# Substitutions in a minibinder against ferrous iron transport protein A

The target is ferrous iron transport protein A from Archaea; the sequence used here may represent a single domain of the protein.

Target sequence: MMSKGRISGITCFGSSILPLAFLGEGEEAEIEELQGGRGLVRRLSDMGFTPGTRVRVLTSNPPGPMLLSVRNTRIALGRGVAMKILVNGGAGKRR

The site combines a loop near the target's amino terminus with nonpolar side chains from its strands and helices, bordered by polar and charged residues. A 64-residue minibinder meets this surface mainly with two strands and a helix.

Starting binder: SPFYAFLDVFLNVKMDGKERDFRWRVFTKRKNAEKTKEKWRKLIEVNPKALGPDDSINYTLRIQ

Modelled complex:
Amino acid sequence: MMSKGRISGITCFGSSILPLAFLGEGEEAEIEELQGGRGLVRRLSDMGFTPGTRVRVLTSNPPGPMLLSVRNTRIALGRGVAMKILVNGGAGKRR
Amino acid sequence: SPFYAFLDVFLNVKMDGKERDFRWRVFTKRKNAEKTKEKWRKLIEVNPKALGPDDSINYTLRIQ
């Protein structure tokens, strides 16, 4: 069965891609792309943040860090880093 | 719809020497539309503090 989750209230038109930093608690989406320097992208990829991977927001209290679930591992990210992880808001919740 | 509205979010992000536009729509009850708009305005304006000195975020929020 497809995993259920949604970005709260988002119905996308045009591009459905947005920064991970704008997802709320309980929402999940599919990673589309990573932006950032080579070292950051490598580190994020090593932690499981790769295109096609689903990410779920466990807690989010801006401007504080986000706690995320990626490949069944809990990872905390600062908001600046979460701005560089682009997710698919319209398509990523249903595979 | 007199019961429902959409909040259109248009975001222009300049980051790491790249510029990118994002567009998405937030579904909301019409009675909550202005509150939803204010929530998103605050989120966008508070969230990007960790951006670098040459980075920027510009946005437009419209209720439809």

All structures and outcomes here come from computation, not from an assay. Each mutant is made from, and compared with, the best design so far, called the template. Residues belong to the binder unless assigned to the target.

## 1. Valine at positions 22 and 50

With valine in place of both Phe22 and Ala50, computed binding goes down sharply. In the template, Phe22 on the second strand rests against target Ile17, Leu18, Pro19 and Leu86, while Ala50 in the helix grazes target Gly80. The mutant cannot be placed reliably on the target, and this pair alone does not separate the two effects.

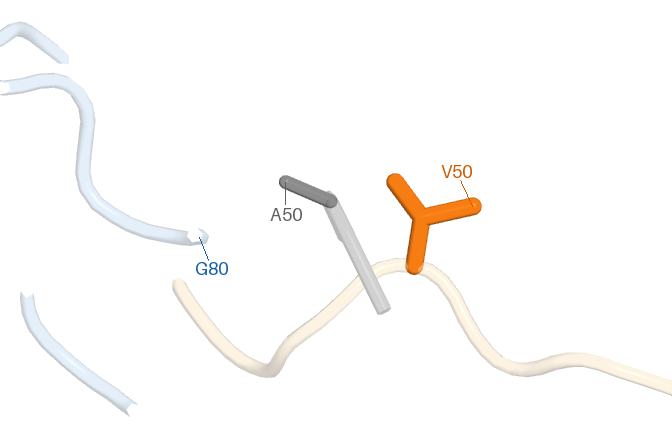
Valine in place of Ala50 near target Gly80, overlaid on the template's pose, with the old side chain gray, the new one orange and the target blue. In every panel, a dashed line is a polar contact in that particular model; the text follows the consensus of the predictions, so the two can differ.

## 2. Valine at position 22

Valine in place of Phe22, on its own, is predicted to be strongly deleterious. Again no dependable complex emerges, so this substitution suffices to explain the previous loss. Valine is probably too short to reach across the nonpolar patch that the ring covers.

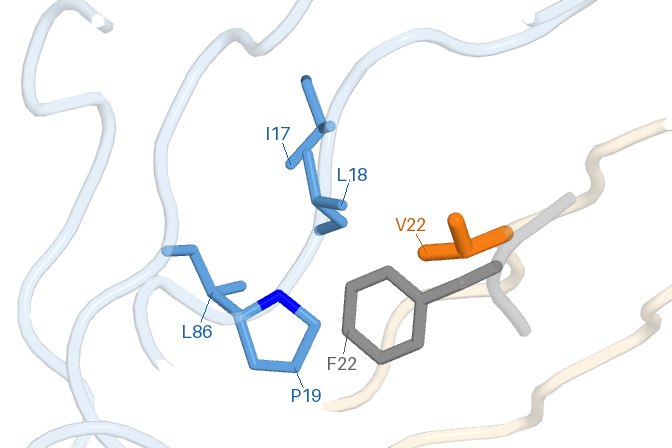
Valine in place of Phe22, with target Ile17, Leu18, Pro19 and Leu86.

## 3. Leucine at position 22

Leucine in place of Phe22 also greatly reduces predicted binding, leaving the binder's position uncertain. Hydrophobicity alone seems insufficient: leucine is longer than valine, but its forked end may fit the patch poorly.

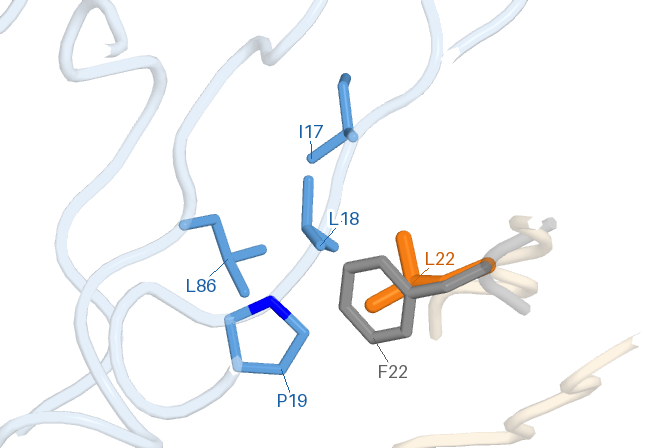
Leucine in place of Phe22, with target Ile17, Leu18, Pro19 and Leu86.

## 4. Glutamate at 24, tyrosine at 25

The mutant with glutamate in place of Trp24 and tyrosine in place of Arg25 is far less likely to bind, by the model. On the template's second strand, Trp24 covers target Leu18 and Phe22, and Arg25 forms a backbone-to-backbone hydrogen bond with target Thr11. The mutant has no trustworthy bound arrangement. A charge facing nonpolar residues is a plausible cause, although neither substitution is tested alone.

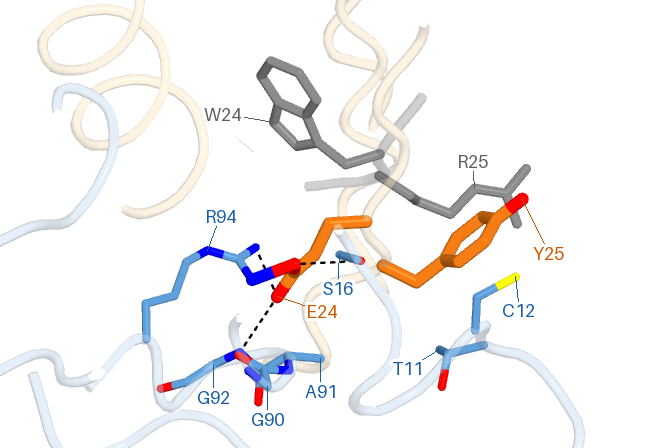
Glutamate and tyrosine in place of Trp24 and Arg25, with target residues including Thr11, Cys12 and Ser16.

## 5. Proline at position 16

Computed binding goes down steeply with proline in place of Asp16. This loop residue lies at the fringe of target Gln35, Gly36 and Lys84, and the mutant's contacts cannot be assigned with confidence. Proline removes a charge and restricts the backbone, which may distort the turn between the first two strands.

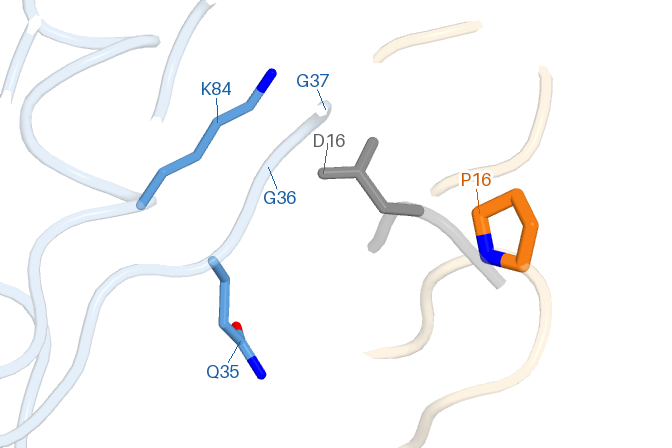
Proline in place of Asp16, overlaid on the template's pose, with target Gln35, Gly36, Gly37 and Lys84.

## 6. Tyrosine at position 27

Tyrosine in place of Phe27 improves predicted binding. Phe27, on the second strand, shares a backbone hydrogen bond with target Gly9; tyrosine instead lies against target Thr11, and Val26 loses contact with target Gly9. The more polar ring may suit this loop, though the contacts do not clearly explain the gain. This mutant becomes the template.

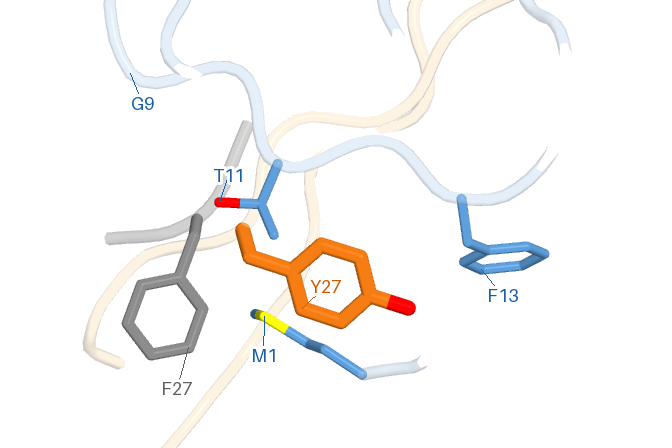
Tyrosine in place of Phe27, with target Met1, Gly9, Thr11 and Phe13.

## 7. Leucine at 20, tryptophan at 49

With leucine in place of Arg20 and tryptophan in place of Lys49, the mutant underperforms in silico. Position 20, on the second strand, trades a salt bridge to target Glu33 and contact with target Leu86 for contact with target Gln35. In the helix, Lys49 only brushes target Pro63, whereas tryptophan reaches target Ala21, Phe22, Arg79 and Met83. Broader contact thus guarantees no gain, but either substitution could be responsible.

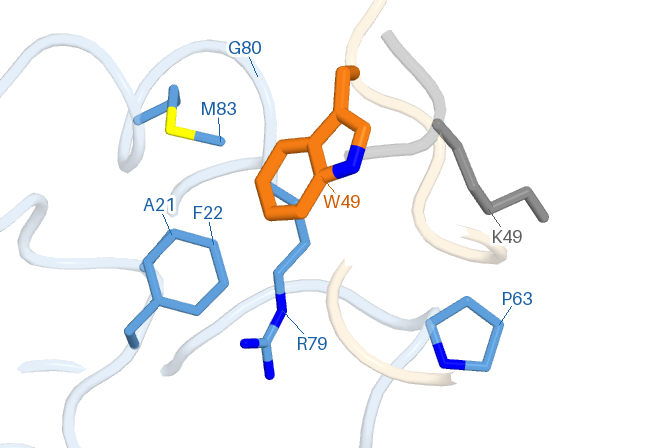
Tryptophan in place of Lys49, with target Ala21, Phe22, Pro63, Arg79, Gly80 and Met83.

## 8. Tryptophan at 27, glutamine at 48

Tryptophan in place of Tyr27, together with glutamine in place of Pro48, is predicted to be highly beneficial. Trp27 merely skims target Ser8, Gly9 and Thr11, and position 48 has no persistent target contact before or after. The new interactions lie elsewhere: Met15 makes a backbone hydrogen bond to target Gln35, Lys18 leans on that same residue, and Asn47 hydrogen-bonds to the backbone of target Ala21.

Removing a proline may regularize the helix and better position Asn47, but neither substitution can be credited separately. Both are carried forward in the new template.

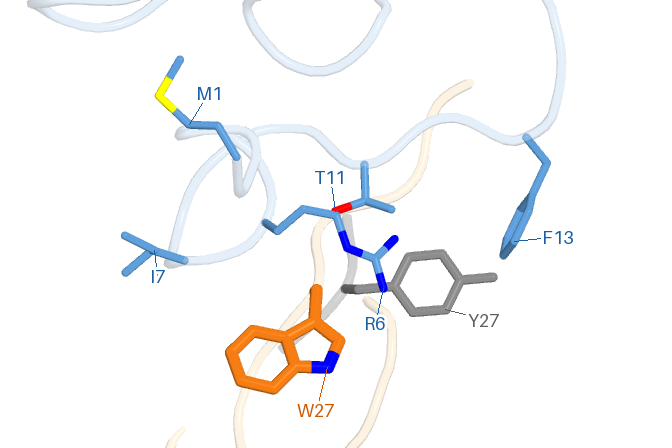
Tryptophan in place of Tyr27, with target Met1, Arg6, Ile7, Thr11 and Phe13.

## 9. Methionine at position 22

Predicted binding is essentially unchanged with methionine in place of Phe22. Methionine keeps contact with target Pro19 and Leu86 but gives up target Ile17 and Leu18, while Arg20 gains a hydrogen bond to target Gln35. A long, flexible, unbranched chain may adapt to the patch as valine and leucine cannot. The template retains phenylalanine.

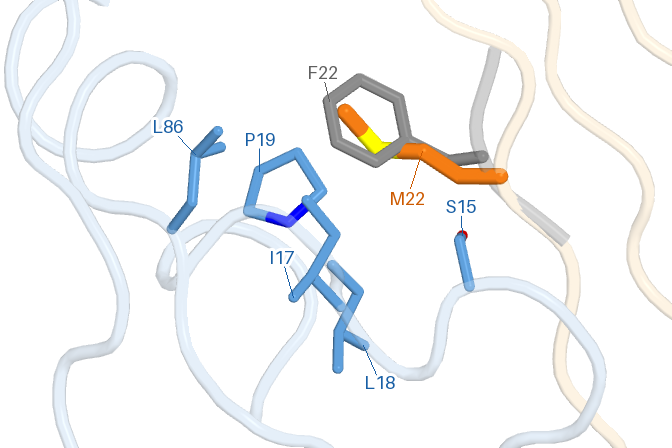
Methionine in place of Phe22, with target Ser15, Ile17, Leu18, Pro19 and Leu86.

## 10. Lysine at 20, glutamine at 47

Lysine in place of Arg20 and glutamine in place of Asn47 together reduce predicted binding. Lysine still touches target Leu86 but lacks the salt bridge. Glutamine keeps a hydrogen bond to target Arg79, yet bonds to that residue's backbone instead of the backbone of target Ala21. The links from Met15 and Lys18 to target Gln35, and from Leu51 to target Met83, disappear. The longer amide may shift the binder, though its effect is not isolated.

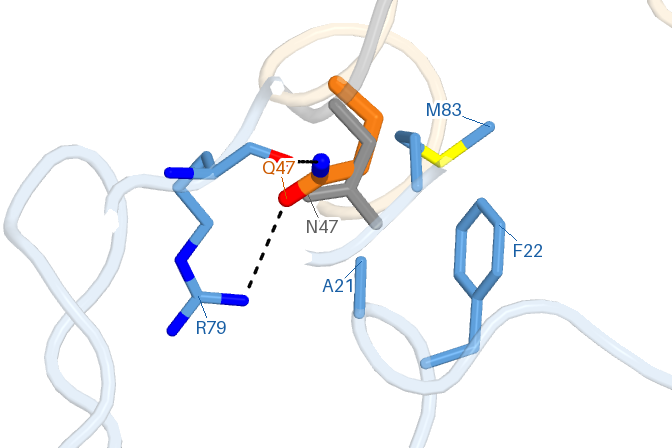
Glutamine in place of Asn47, with target Ala21, Phe22, Arg79 and Met83.

## 11. Tryptophan at position 44

Tryptophan in place of Ile44 makes the design less likely to bind, by the model. Both side chains meet target Phe22 from the helix. Leu11 and Ile57 gain nonpolar contacts, but Met15 and Lys18 lose their links to target Gln35. The bulky ring possibly alters how the binder sits.

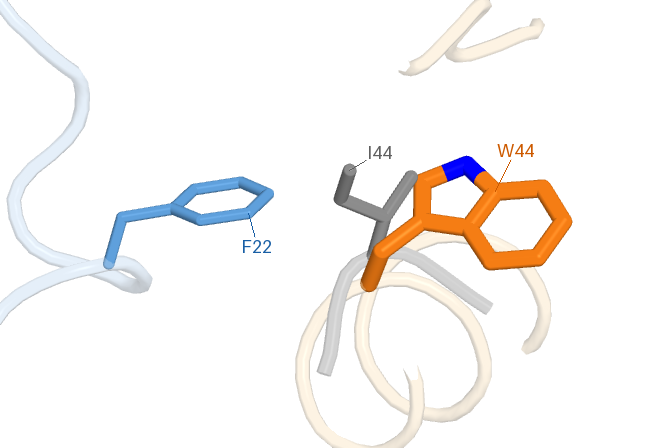
Tryptophan in place of Ile44, with target Phe22.

## 12. Asparagine at position 20

Asparagine in place of Arg20 is predicted to be neutral. A hydrogen bond to target Gln35 replaces the contacts with target Glu33 and Leu86, and Met15 loses its backbone hydrogen bond. The salt bridge therefore appears dispensable, at least when another polar contact forms. The template keeps arginine.

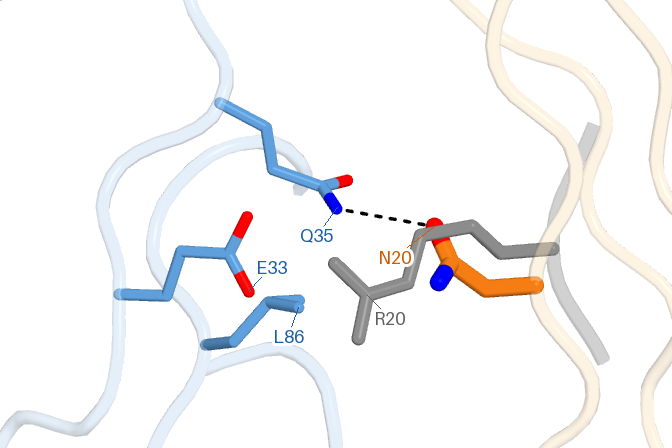
Asparagine in place of Arg20, with target Glu33, Gln35 and Leu86.

## 13. Arginine at position 40

With arginine in place of Trp40, the mutant underperforms severely in silico. Trp40 extends from the helix onto target Ile10 and Phe22, and without it no convincing complex is predicted. A charged group is probably a poor replacement for a broad ring on this nonpolar surface.

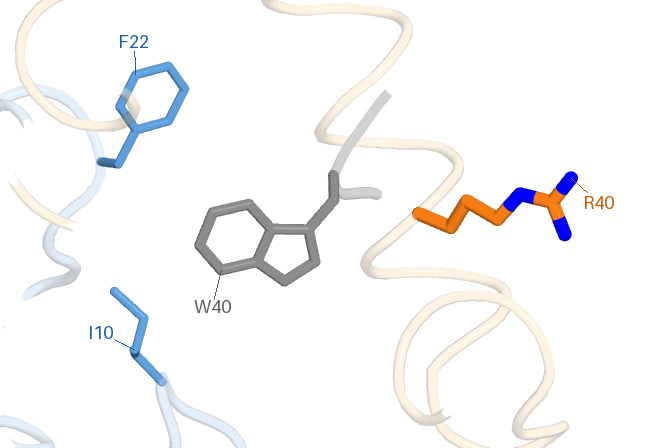
Arginine in place of Trp40, overlaid on the template's pose, with target Ile10 and Phe22.

## 14. Glutamine at 47, serine at 50

Computed binding goes down with glutamine in place of Asn47 and serine in place of Ala50. Glutamine again hydrogen-bonds to the target backbone at Arg79 instead of Ala21. Ala50 sits against target Arg79, whereas serine only grazes target Arg79 and Gly80. Both mutants containing Gln47 fall behind, which suggests a preference for asparagine without proving it.

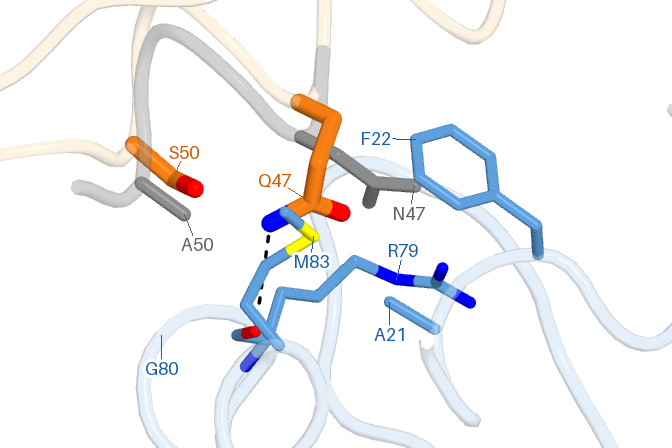
Glutamine and serine in place of Asn47 and Ala50, with target Ala21, Phe22, Arg79, Gly80 and Met83.

## 15. Serine at position 60

Serine in place of Thr60 leaves predicted binding about the same and is not kept. Neither side chain on this third strand consistently meets the target, so the lost methyl group presumably matters little.

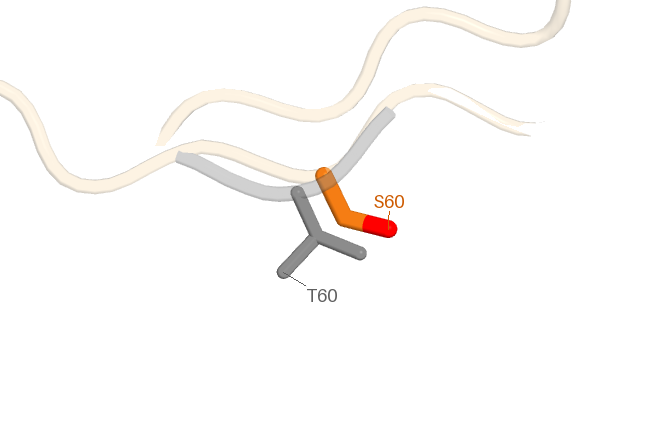
Serine in place of Thr60, with no target residue close enough to draw.

## 16. Leucine at position 57

Computed binding holds steady with leucine in place of Ile57. Isoleucine, on the third strand, rests on target Met83; leucine lightly touches target Phe22 and Met83, and Asp16 gains contact with target Gly36. This position seems to tolerate a change of nonpolar shape. The template stays as it is.

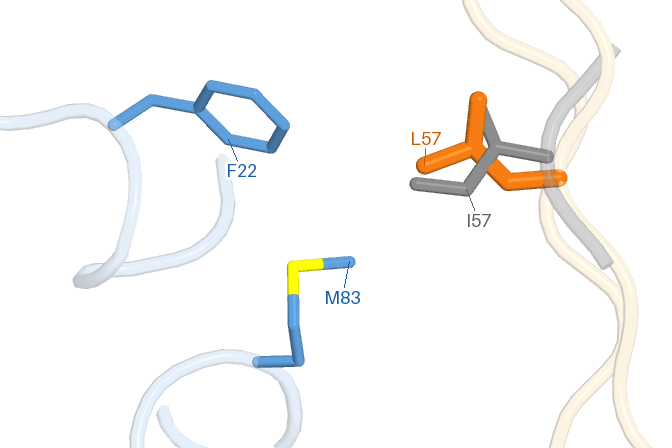
Leucine in place of Ile57, with target Phe22 and Met83.

## 17. Asparagine at position 23

Asparagine in place of Arg23 is predicted to be neutral and is not adopted. From the second strand, either residue makes only glancing contact with target Ser16, so the charge appears to contribute little.

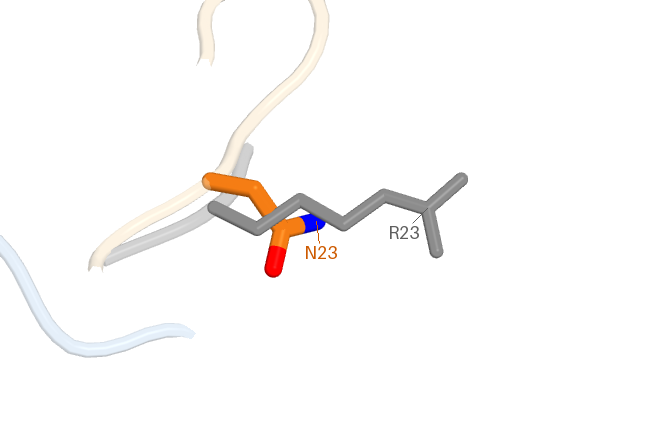
Asparagine in place of Arg23, with no target residue close enough to draw.

## What the predictions favor

The best design is mutant 8, with tryptophan in place of the original Phe27 and glutamine in place of Pro48. It far outperforms the starting binder in silico, and its interface is predicted with confidence.

Final binder: SPFYAFLDVFLNVKMDGKERDFRWRVWTKRKNAEKTKEKWRKLIEVNQKALGPDDSINYTLRIQ

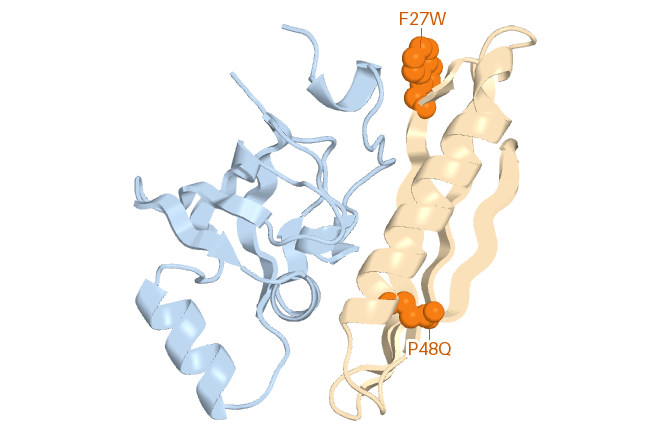
The final complex, with the target pale blue, the binder pale orange and the side chains that differ from the start, Trp27 and Gln48, as orange spheres.

The predictions favor a nonpolar center with polar contacts around it. Leu11, Trp24, Trp40, Leu43 and Ile44 surround target Phe22, while Val13, Met15, Leu51 and Ile57 meet target Met83, although several of these positions are untested. At the edges, the Arg25 backbone pairs with target Thr11, Asp16 forms a salt bridge with target Lys84, and Asn47 links target Ala21 and Arg79.

Among the side chains tried, the favored ones are phenylalanine or methionine at binder position 22, tryptophan at 40 and probably 24, isoleucine at 44, arginine or asparagine at 20, and probably asparagine at 47. Trp27 and Gln48 are favored as a pair despite little direct contact, and positions 23, 57 and 60 tolerate the substitutions tested. The predictions argue against valine or leucine at 22, proline at 16, tryptophan's bulk at 44, and charged residues in place of the tryptophans that cover target Phe22.